# Side-chain replacements in a minibinder against a LysR-type helix-turn-helix domain

## The starting design

The target was an HTH LysR-type domain-containing protein from Eubacteriales, possibly a single domain of it, and the binder was a 77-residue miniprotein. All structures and binding effects described here are computed estimates that only experiments could confirm.

Target sequence: MTIQQIQYFLMAAEKMSFTETAKVMYVSQPAVSRQISLLEEEIGLELFRRNKSTLQLTGAGERLVAFFSKTFQEYREIRNELKTDAHKLSGVVTLGSTAVG

Starting design: DLDNYKVDSFRKERGSSATSYLITISGNNIEVAGWQYEDGTWMYAIHLVNTGEDHEVESDVELSDKEVIRAVKRALQ

Predicted complex (target, then binder):
């Protein structure tokens, strides 16, 4: 399981289209389809249903969209906190004020 | 005219929901993904890497490797 596979999955869930996902991610549609299929194989569950007129999430797909979206949001929050803490030691975090801690 | 195309390499990878093909024919790099819709029909998306062209082939049955190669050769014409 790779971060790239998860990113393709989340974009595909947002666009509900592998073609539009490929356009946004600057890759081919076969590349998106391959990465989604490999992710599904590793998890052991299908995440999408492929209908001719539309792409749909499965129940597992819906659960994992919520999980990965929240996990990436939490990662970004932690990373920002860590960057703020690193600036405390430099005295540059806030010009005109002293970093806390 | 299809007989003039030489398959330089053929790699196939089955996933749970799609089969991927990486093919080189007469110096052309081609990416293919094949999958089955819920209604049982098959779709093959063909991407010609060298030109950026996209082609689609729909079939009532899963294509054999020979049939995939033939579809790619037709797309190269």
């Amino acid at each position: 399981m790779t971060i790239q596979q998860i990113q393709y999955f989340l974009m595909a869930a947002e666009k509900m289209s592998f073609t539009e996902t490929a356009k946004v991610m600057y890759v081919s549609q076969p590349a998106v389809s391959r990465q989604i299929s490999l992710l599904e194989e590793e998890i052991g569950l299908e995440l999408f249903r492929r209908n001719k007129s539309t792409l749909q999430l499965t129940g597992a797909g819906e659960r994992l969209v919520a999980f990965f979206s929240k996990t990436f949001q939490e990662y970004r929050e932690i990373r920002n906190e860590l960057k703020t803490d690193a600036h405390k030691l430099s005295g540059v975090v806030t010009l005109g004020s002293t970093a806390v801690g | 005219d299809l007989d003039n195309y030489k398959v330089d390499s053929f790699r196939k990878e089955r996933g749970s929901s799609a089969t991927s093909y990486l093919i080189t024919i007469s110096g052309n790099n081609i990416e293919v993904a094949g999958w089955q819709y819920e209604d049982g029909t098959w779709m093959y998306a063909i991407h010609l890497v060298n030109t950026g062209e996209d082609h689609e082939v729909e079939s009532d049955v899963e294509l054999s490797d020979k049939e995939v190669i033939r579809a790619v050769k037709r797309a190269l014409q």

The binder presented a β-sheet and its loops to the target. Binder Glu31, Ala33 and His47 gathered around target Pro30, while binder Trp35 lay against target Gln29 and Arg50. The binder's Ser16–Ala18 loop hydrogen-bonded to target Ser37, and binder Tyr37 and Glu38 ran alongside target Arg50–Lys52. Salt bridges joined binder Glu13 to target Arg34, and binder Asp39 and Glu58 to target Lys52.

Each mutant was made from the running best and compared with it. All replacements were in the binder.

## The central strand and nearby loops

Predicted affinity after A33W stood far below that of the running best. Binder Ala33, in the third strand, had rested directly on target Pro30, and with tryptophan there the complex could not be modelled reliably. The large indole probably had no room where a methyl group already reached the target.

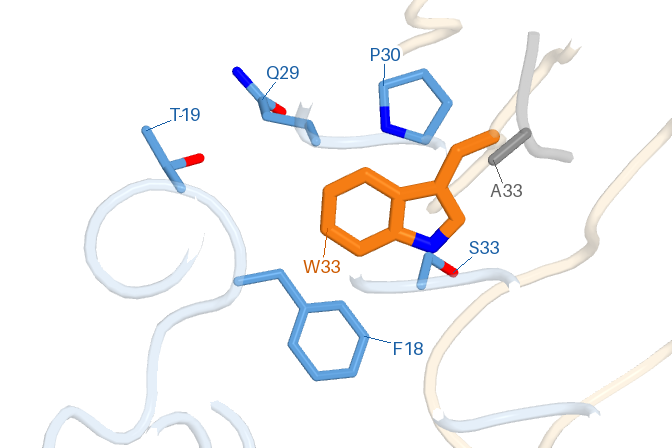
A33W is shown near target Phe18, Thr19, Gln29, Pro30 and Ser33, with the old side chain in gray, the new one in orange and target residues in blue. Only one of the repeated predictions is pictured each time, with dashes for its possible hydrogen bonds; only those that persist from model to model count as bonds in the text.

Following E38I, the binder was predicted to bind more weakly. The loop residue kept its backbone hydrogen bond with target Arg50, but traded contact with Asn51 for contact with Arg49 and Arg50. Binder Asp39 and Thr41 both lost their hold on target Lys52, suggesting that the β-branched isoleucine disturbed the loop.

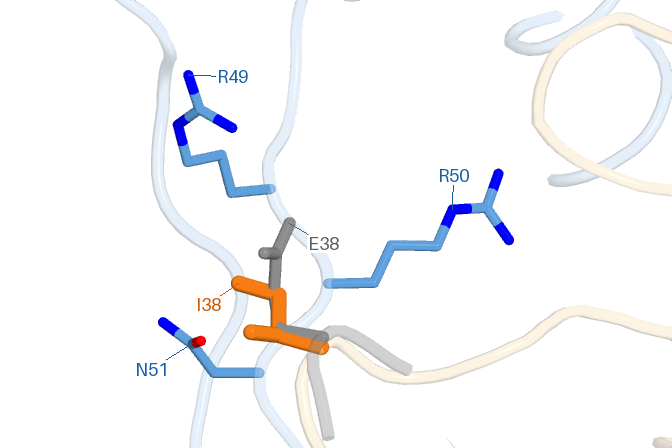
E38I is shown with target Arg49, Arg50 and Asn51.

Predicted affinity for the E31Q mutant stayed about the same. Like glutamate, glutamine at this third-strand position hydrogen-bonded to target Ser28 and touched Pro30, although binder Glu38 lost contact with target Asn51. The site apparently needed no negative charge, and the starting design remained the running best.

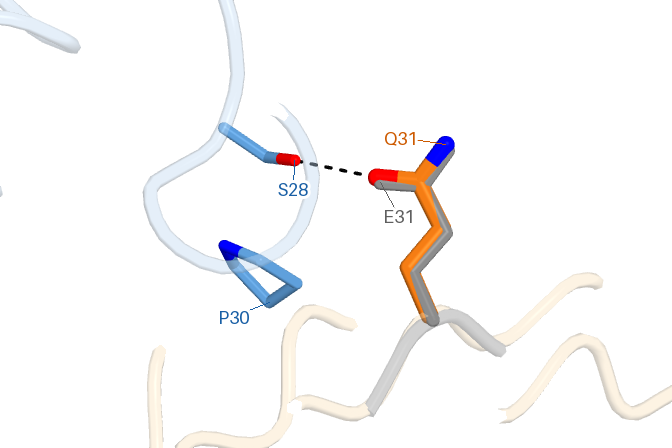
E31Q is shown with target Ser28 and Pro30.

The computed verdict on R14Y, S20V and D39E together was greatly reduced binding. Binder Arg14 had only grazed target Glu41, Ser20 had lain against target Arg34, and Asp39 had paired with target Lys52. The mutant gave no dependable binding arrangement, and the loss could not be assigned to any one replacement.

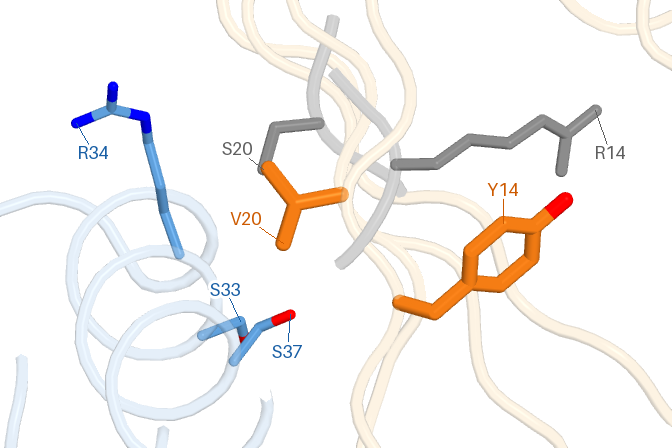
S20V and R14Y are shown with target Ser33, Arg34 and Ser37.

## Around target Gln29 and Pro30, and the first strand

A45F was predicted to be beneficial for binding, and was carried forward. Binder Ala45, in the fourth strand, had scarcely reached target Gln29 and Pro30, whereas phenylalanine lay against both. The ring probably filled a gap and buried nonpolar surface. Unlike Ala33, this alanine seemed to have space beyond its methyl group.

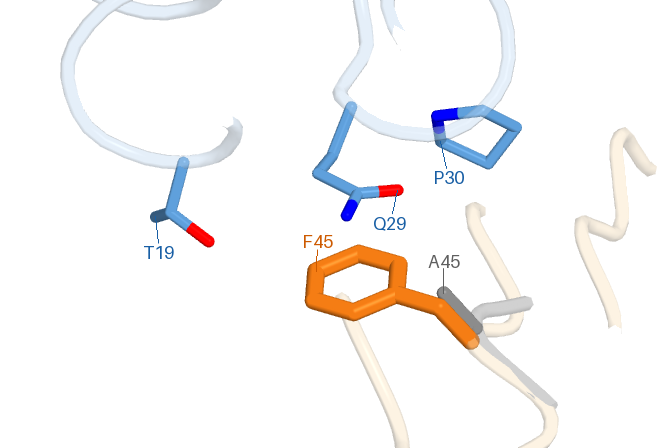
A45F is shown with target Thr19, Gln29 and Pro30.

Modelled affinity after H47F stood below that of the running best. Both rings contacted target Ser28 and Pro30 from the fourth strand, so the contacts did not explain the decline. The smaller, polar imidazole may have better suited a site beside a serine hydroxyl.

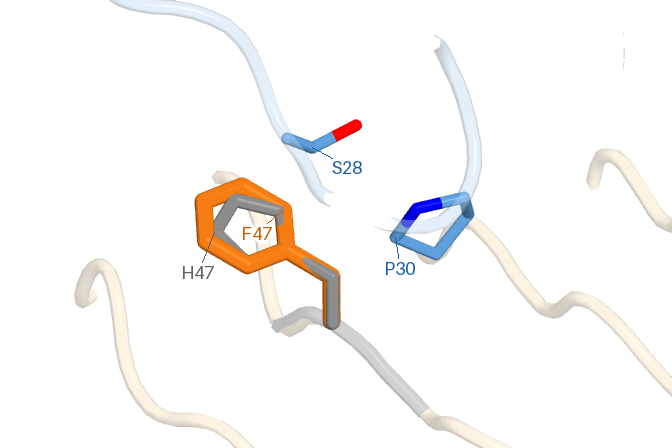
H47F is shown with target Ser28 and Pro30.

Following R14M, the binder was expected to bind about as strongly as before. Arginine and methionine in the first strand each made only glancing contact with target Glu41. The positive charge appeared to contribute little, and the replacement was not kept.

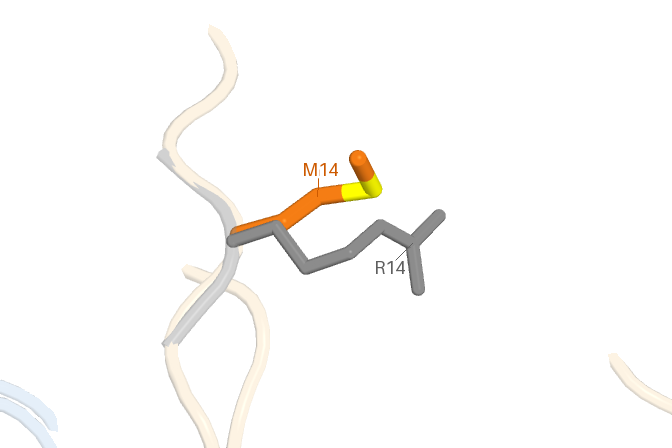
R14M is shown with no target residue close enough to be drawn.

Predicted affinity for the W35L mutant went up, and it became the running best. Binder Trp35, in the third strand, had touched target Gln29 and Arg50; leucine kept Arg50 and met Phe18 instead of Gln29. Binder Ala18 also gained contact with target Ser33, while binder Thr41 lost its hydrogen bond to target Lys52. The smaller aliphatic side chain may have let the surfaces settle together while making a hydrophobic contact with Phe18.

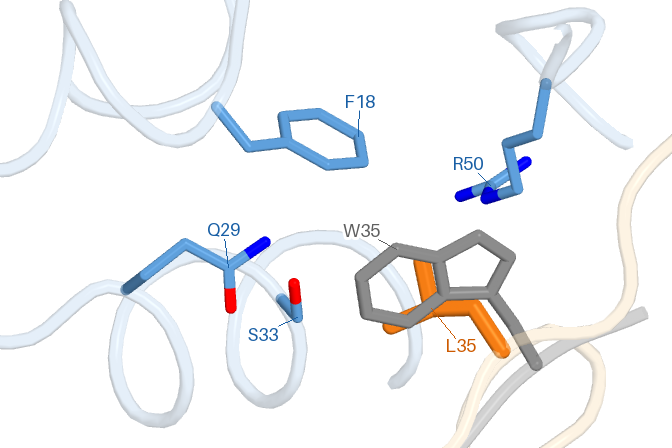
W35L is shown with target Phe18, Gln29, Ser33 and Arg50.

## Along the target's Pro30–Glu41 helix

The computed verdict on A18M was reduced binding. Binder Ala18 had touched target Ser33 and hydrogen-bonded through its backbone to Ser37. Methionine contacted Ser33, Arg34 and Ser37, but that hydrogen bond disappeared, as did the one from the backbone of binder Ser17 to Ser37. The added bulk probably pushed the loop off the helix.

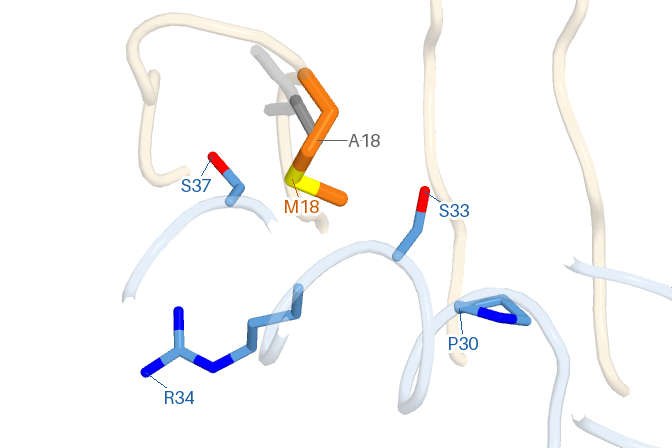
A18M is shown with target Pro30, Ser33, Arg34 and Ser37.

The combination of E31V, V32A and E58I was predicted to be highly detrimental to binding, and its position on the target was uncertain. It removed the side chains that had hydrogen-bonded to target Ser28 (Glu31) and paired with target Lys52 (Glu58). Binder Val32 had been only marginally near target Pro30. Losing the polar contacts was a plausible cause, but the individual effects were not separated.

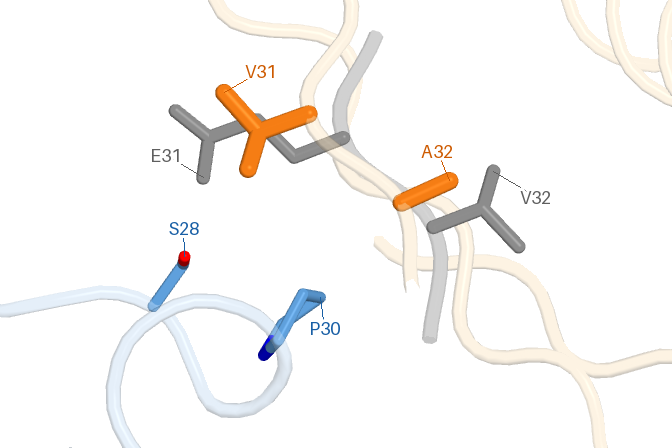
E31V and V32A are shown with target Ser28 and Pro30.

Predicted affinity after S16F, W42Y and D60K stood above that of the running best, and all three were carried forward. Phe16 preserved the serine's backbone hydrogen bond to target Ser37 and spread across target Glu40, Glu41, Gly44, Leu45 and Glu46, at the end of the helix and the loop beyond. Binder positions 42 and 60 had no lasting target contact before or after. Surface burial by the ring was therefore the likeliest explanation, although S16F was not tested alone.

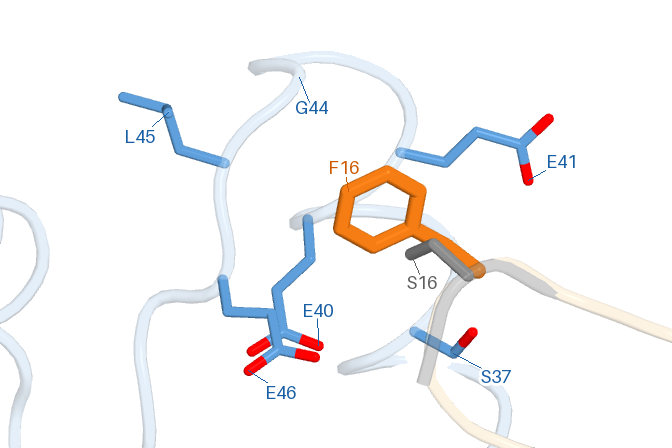
S16F is shown with target Ser37, Glu40, Glu41, Gly44, Leu45 and Glu46.

Following A18L, the binder was predicted to bind much more weakly. Leucine touched target Ser33 and Ser37 but, like methionine, lost the alanine's backbone hydrogen bond to Ser37. Binder Glu38 also no longer sat close to the like charge of target Glu46, yet any relief this gave was evidently insufficient. Both larger residues thus suggested that the loop needed a small side chain here.

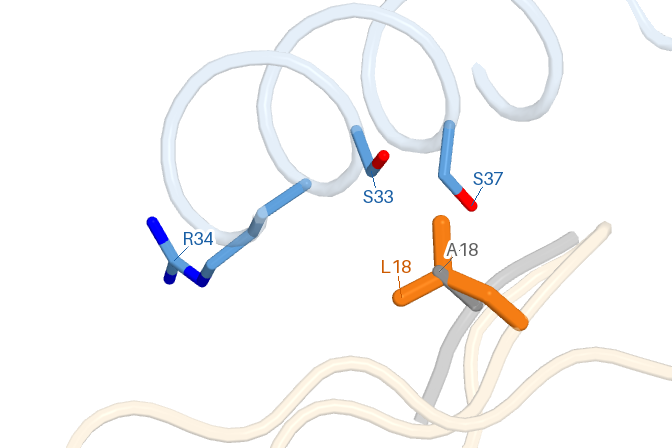
A18L is shown with target Ser33, Arg34 and Ser37.

## The outer strands and the face of the sheet

Predicted affinity for the R11E mutant stayed essentially the same. Neither residue at this first-strand position made persistent contact with the target, which probably explained why even a charge reversal was tolerated. It was not retained.

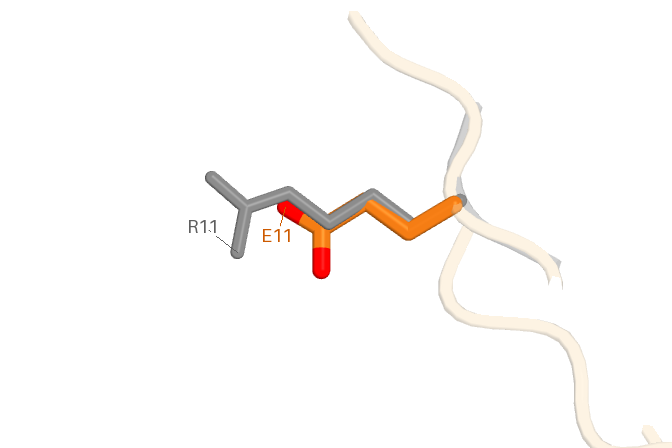
R11E is shown with no target residue close enough to be drawn.

The computed verdict on E31H, E56Y and E58K together was sharply reduced binding, with no well-defined complex. Binder Glu31 had contacted target Ser28 and Pro30, whereas Glu56 had no regular partner. E58K put a positive charge in place of the fifth-strand acid that had paired with target Lys52. Repulsion was possible, but the other replacements could also have contributed.

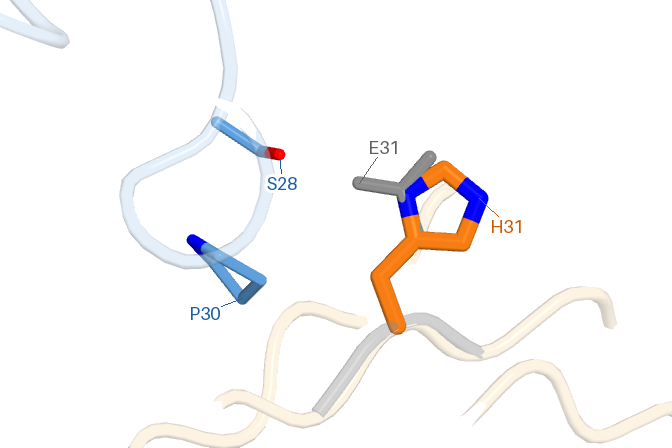
E31H is shown with target Ser28 and Pro30, with the mutant laid onto the earlier design's pose.

E38Q was predicted to be roughly neutral for binding, and was not kept. Glutamine retained the contact with target Arg49 and the backbone hydrogen bond with Arg50, while removing the negative charge near target Glu46. That repulsion therefore seemed to cost little. Taken with E38I, the result suggested that a long, polar side chain suited this loop regardless of the negative charge.

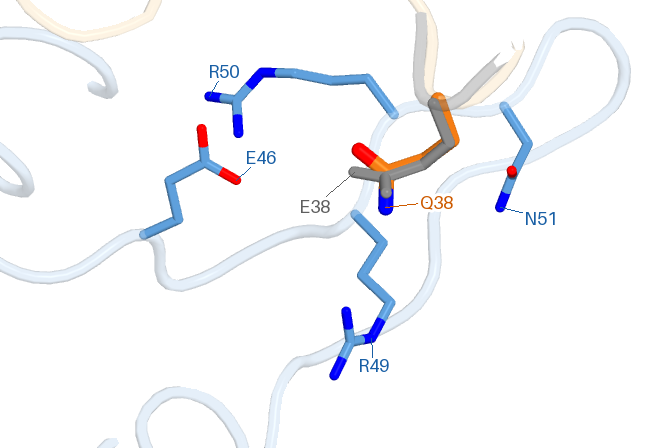
E38Q is shown with target Glu46, Arg49, Arg50 and Asn51.

Modelled affinity after A33H stood far below that of the running best. As with tryptophan, putting a ring in place of the methyl group that met target Pro30 left no reliable binding arrangement. Two chemically different rings giving the same result pointed to lack of space.

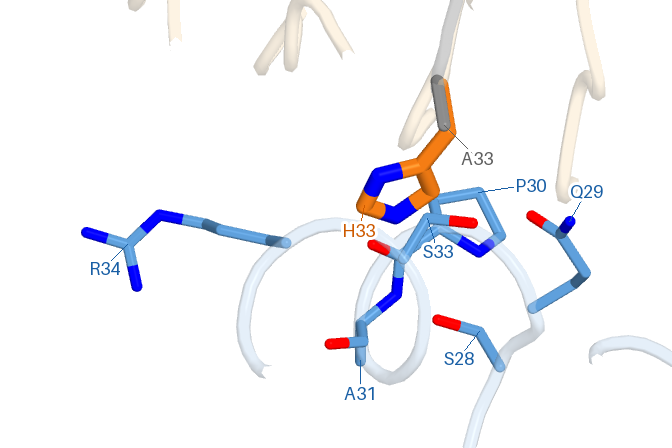
A33H is shown with target Ser28, Gln29, Pro30, Ala31, Ser33 and Arg34, with the mutant laid onto the earlier design's pose.

## Around target Arg34 and Arg50

Following E13D, L35M and E58K, the binder was expected to bind far more weakly. Binder Asp13, shorter than glutamate, no longer paired with target Arg34, and binder Lys58 lost the salt bridge with target Lys52. Met35 kept the leucine's contact with target Phe18 and added Ser33 and Arg50. Meanwhile, binder Ala18 lost contact with target Ser33, and binder Glu38 was no longer near target Glu46. The broken salt bridges were a likely cause, though no replacement was isolated.

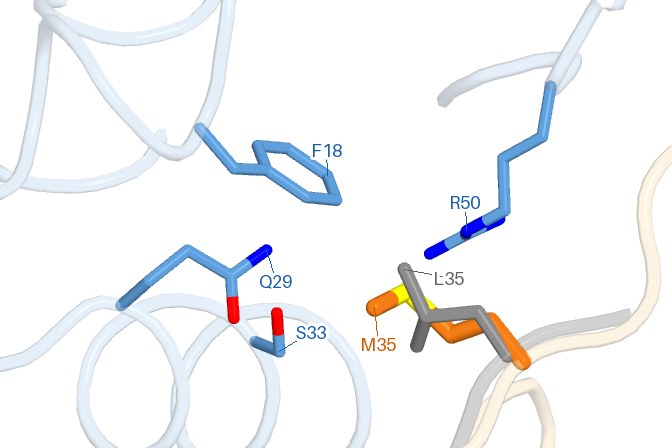
L35M is shown with target Phe18, Gln29, Ser33 and Arg50.

Predicted affinity for the S17Q mutant fell steeply. Binder Ser17 had hydrogen-bonded to target Ser37, Glu40 and Arg50, with its backbone also engaging Ser37. Glutamine made none of these bonds and merely rested against target Glu46 and Arg50. Binder Ala18 also lost its contacts with target Ser33 and Ser37. The short hydroxyl side chain apparently fitted a polar site that a longer amide could not enter without displacing the loop.

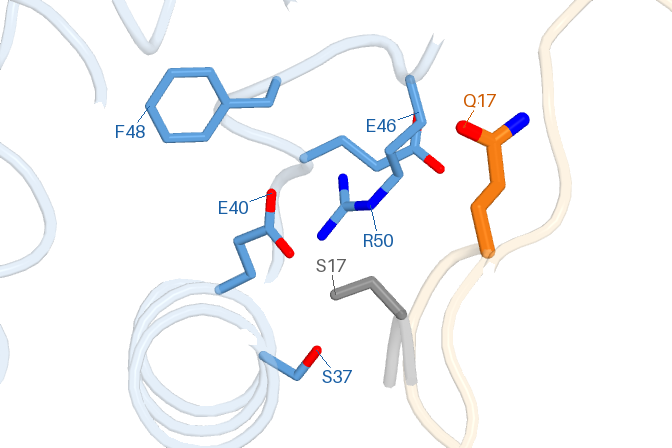
S17Q is shown with target Ser37, Glu40, Glu46, Phe48 and Arg50.

The computed verdict on S20E, Y37R and E38D together was greatly reduced binding, and the mutant could not be placed with confidence. Binder Ser20 had touched target Arg34, Tyr37 had lain along target Arg50, Asn51 and Lys52, and Glu38 had engaged target Arg49 and Arg50. An arginine beside this basic stretch may have been repelled, but its effect could not be distinguished from those of the other replacements.

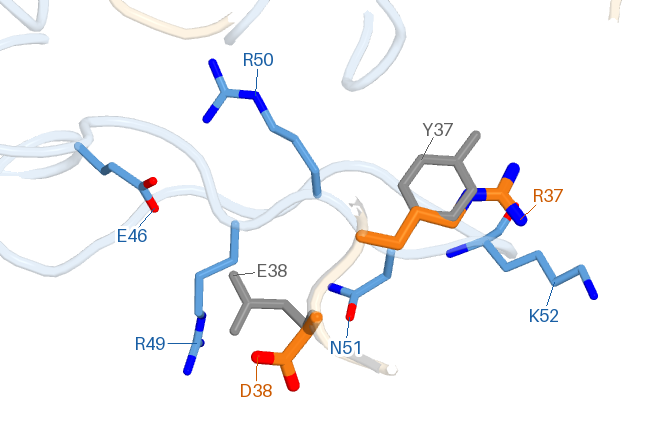
E38D and Y37R are shown with target Glu46, Arg49, Arg50, Asn51 and Lys52, with the mutant laid onto the earlier design's pose.

## The final design and the target's preferences

The best design overall carried S16F, W35L, W42Y, A45F and D60K. It was predicted to bind far better than the starting design, and its interface was modelled with confidence.

Final design: DLDNYKVDSFRKERGFSATSYLITISGNNIEVAGLQYEDGTYMYFIHLVNTGEDHEVESKVELSDKEVIRAVKRALQ

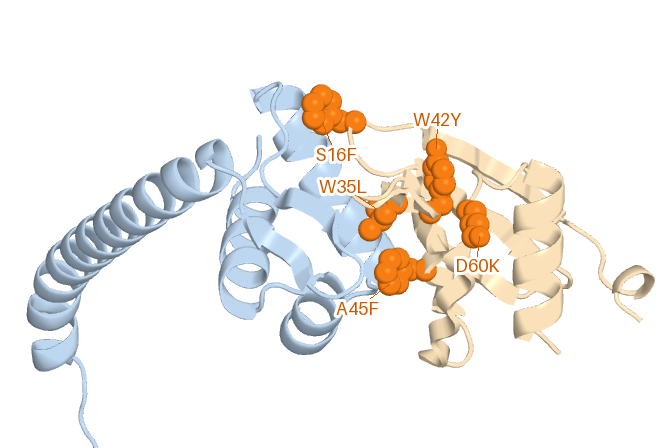
The whole final complex is shown with the target in pale blue, the binder in pale orange and the side chains that differ from the start as orange spheres.

The predictions favored hydrophobic side chains sized to the available space: phenylalanine at binder position 45 against target Gln29, leucine rather than tryptophan at 35 against target Phe18, and probably phenylalanine at 16 across target Glu40, Glu41 and Gly44–Glu46. They favored small residues where the chains met closely, namely binder Ala33 on target Pro30, Ala18 at target Ser33 and Ser37, and Ser17 among target Ser37, Glu40 and Arg50. Enlarging any of these three is best avoided, as each such mutant lowered predicted affinity.

Beside target Ser28, the models preferred histidine to phenylalanine at binder position 47 and accepted glutamate or glutamine at 31. Position 38, whose backbone paired with target Arg50, likewise accepted glutamate or glutamine but fared worse with isoleucine. Binder positions 11 and 14 tolerated the single replacements tried. The predictions also supported keeping binder Glu13 opposite target Arg34, Glu58 opposite target Lys52 and Tyr37 along target Arg50–Lys52, though less firmly, because these were changed only in combination.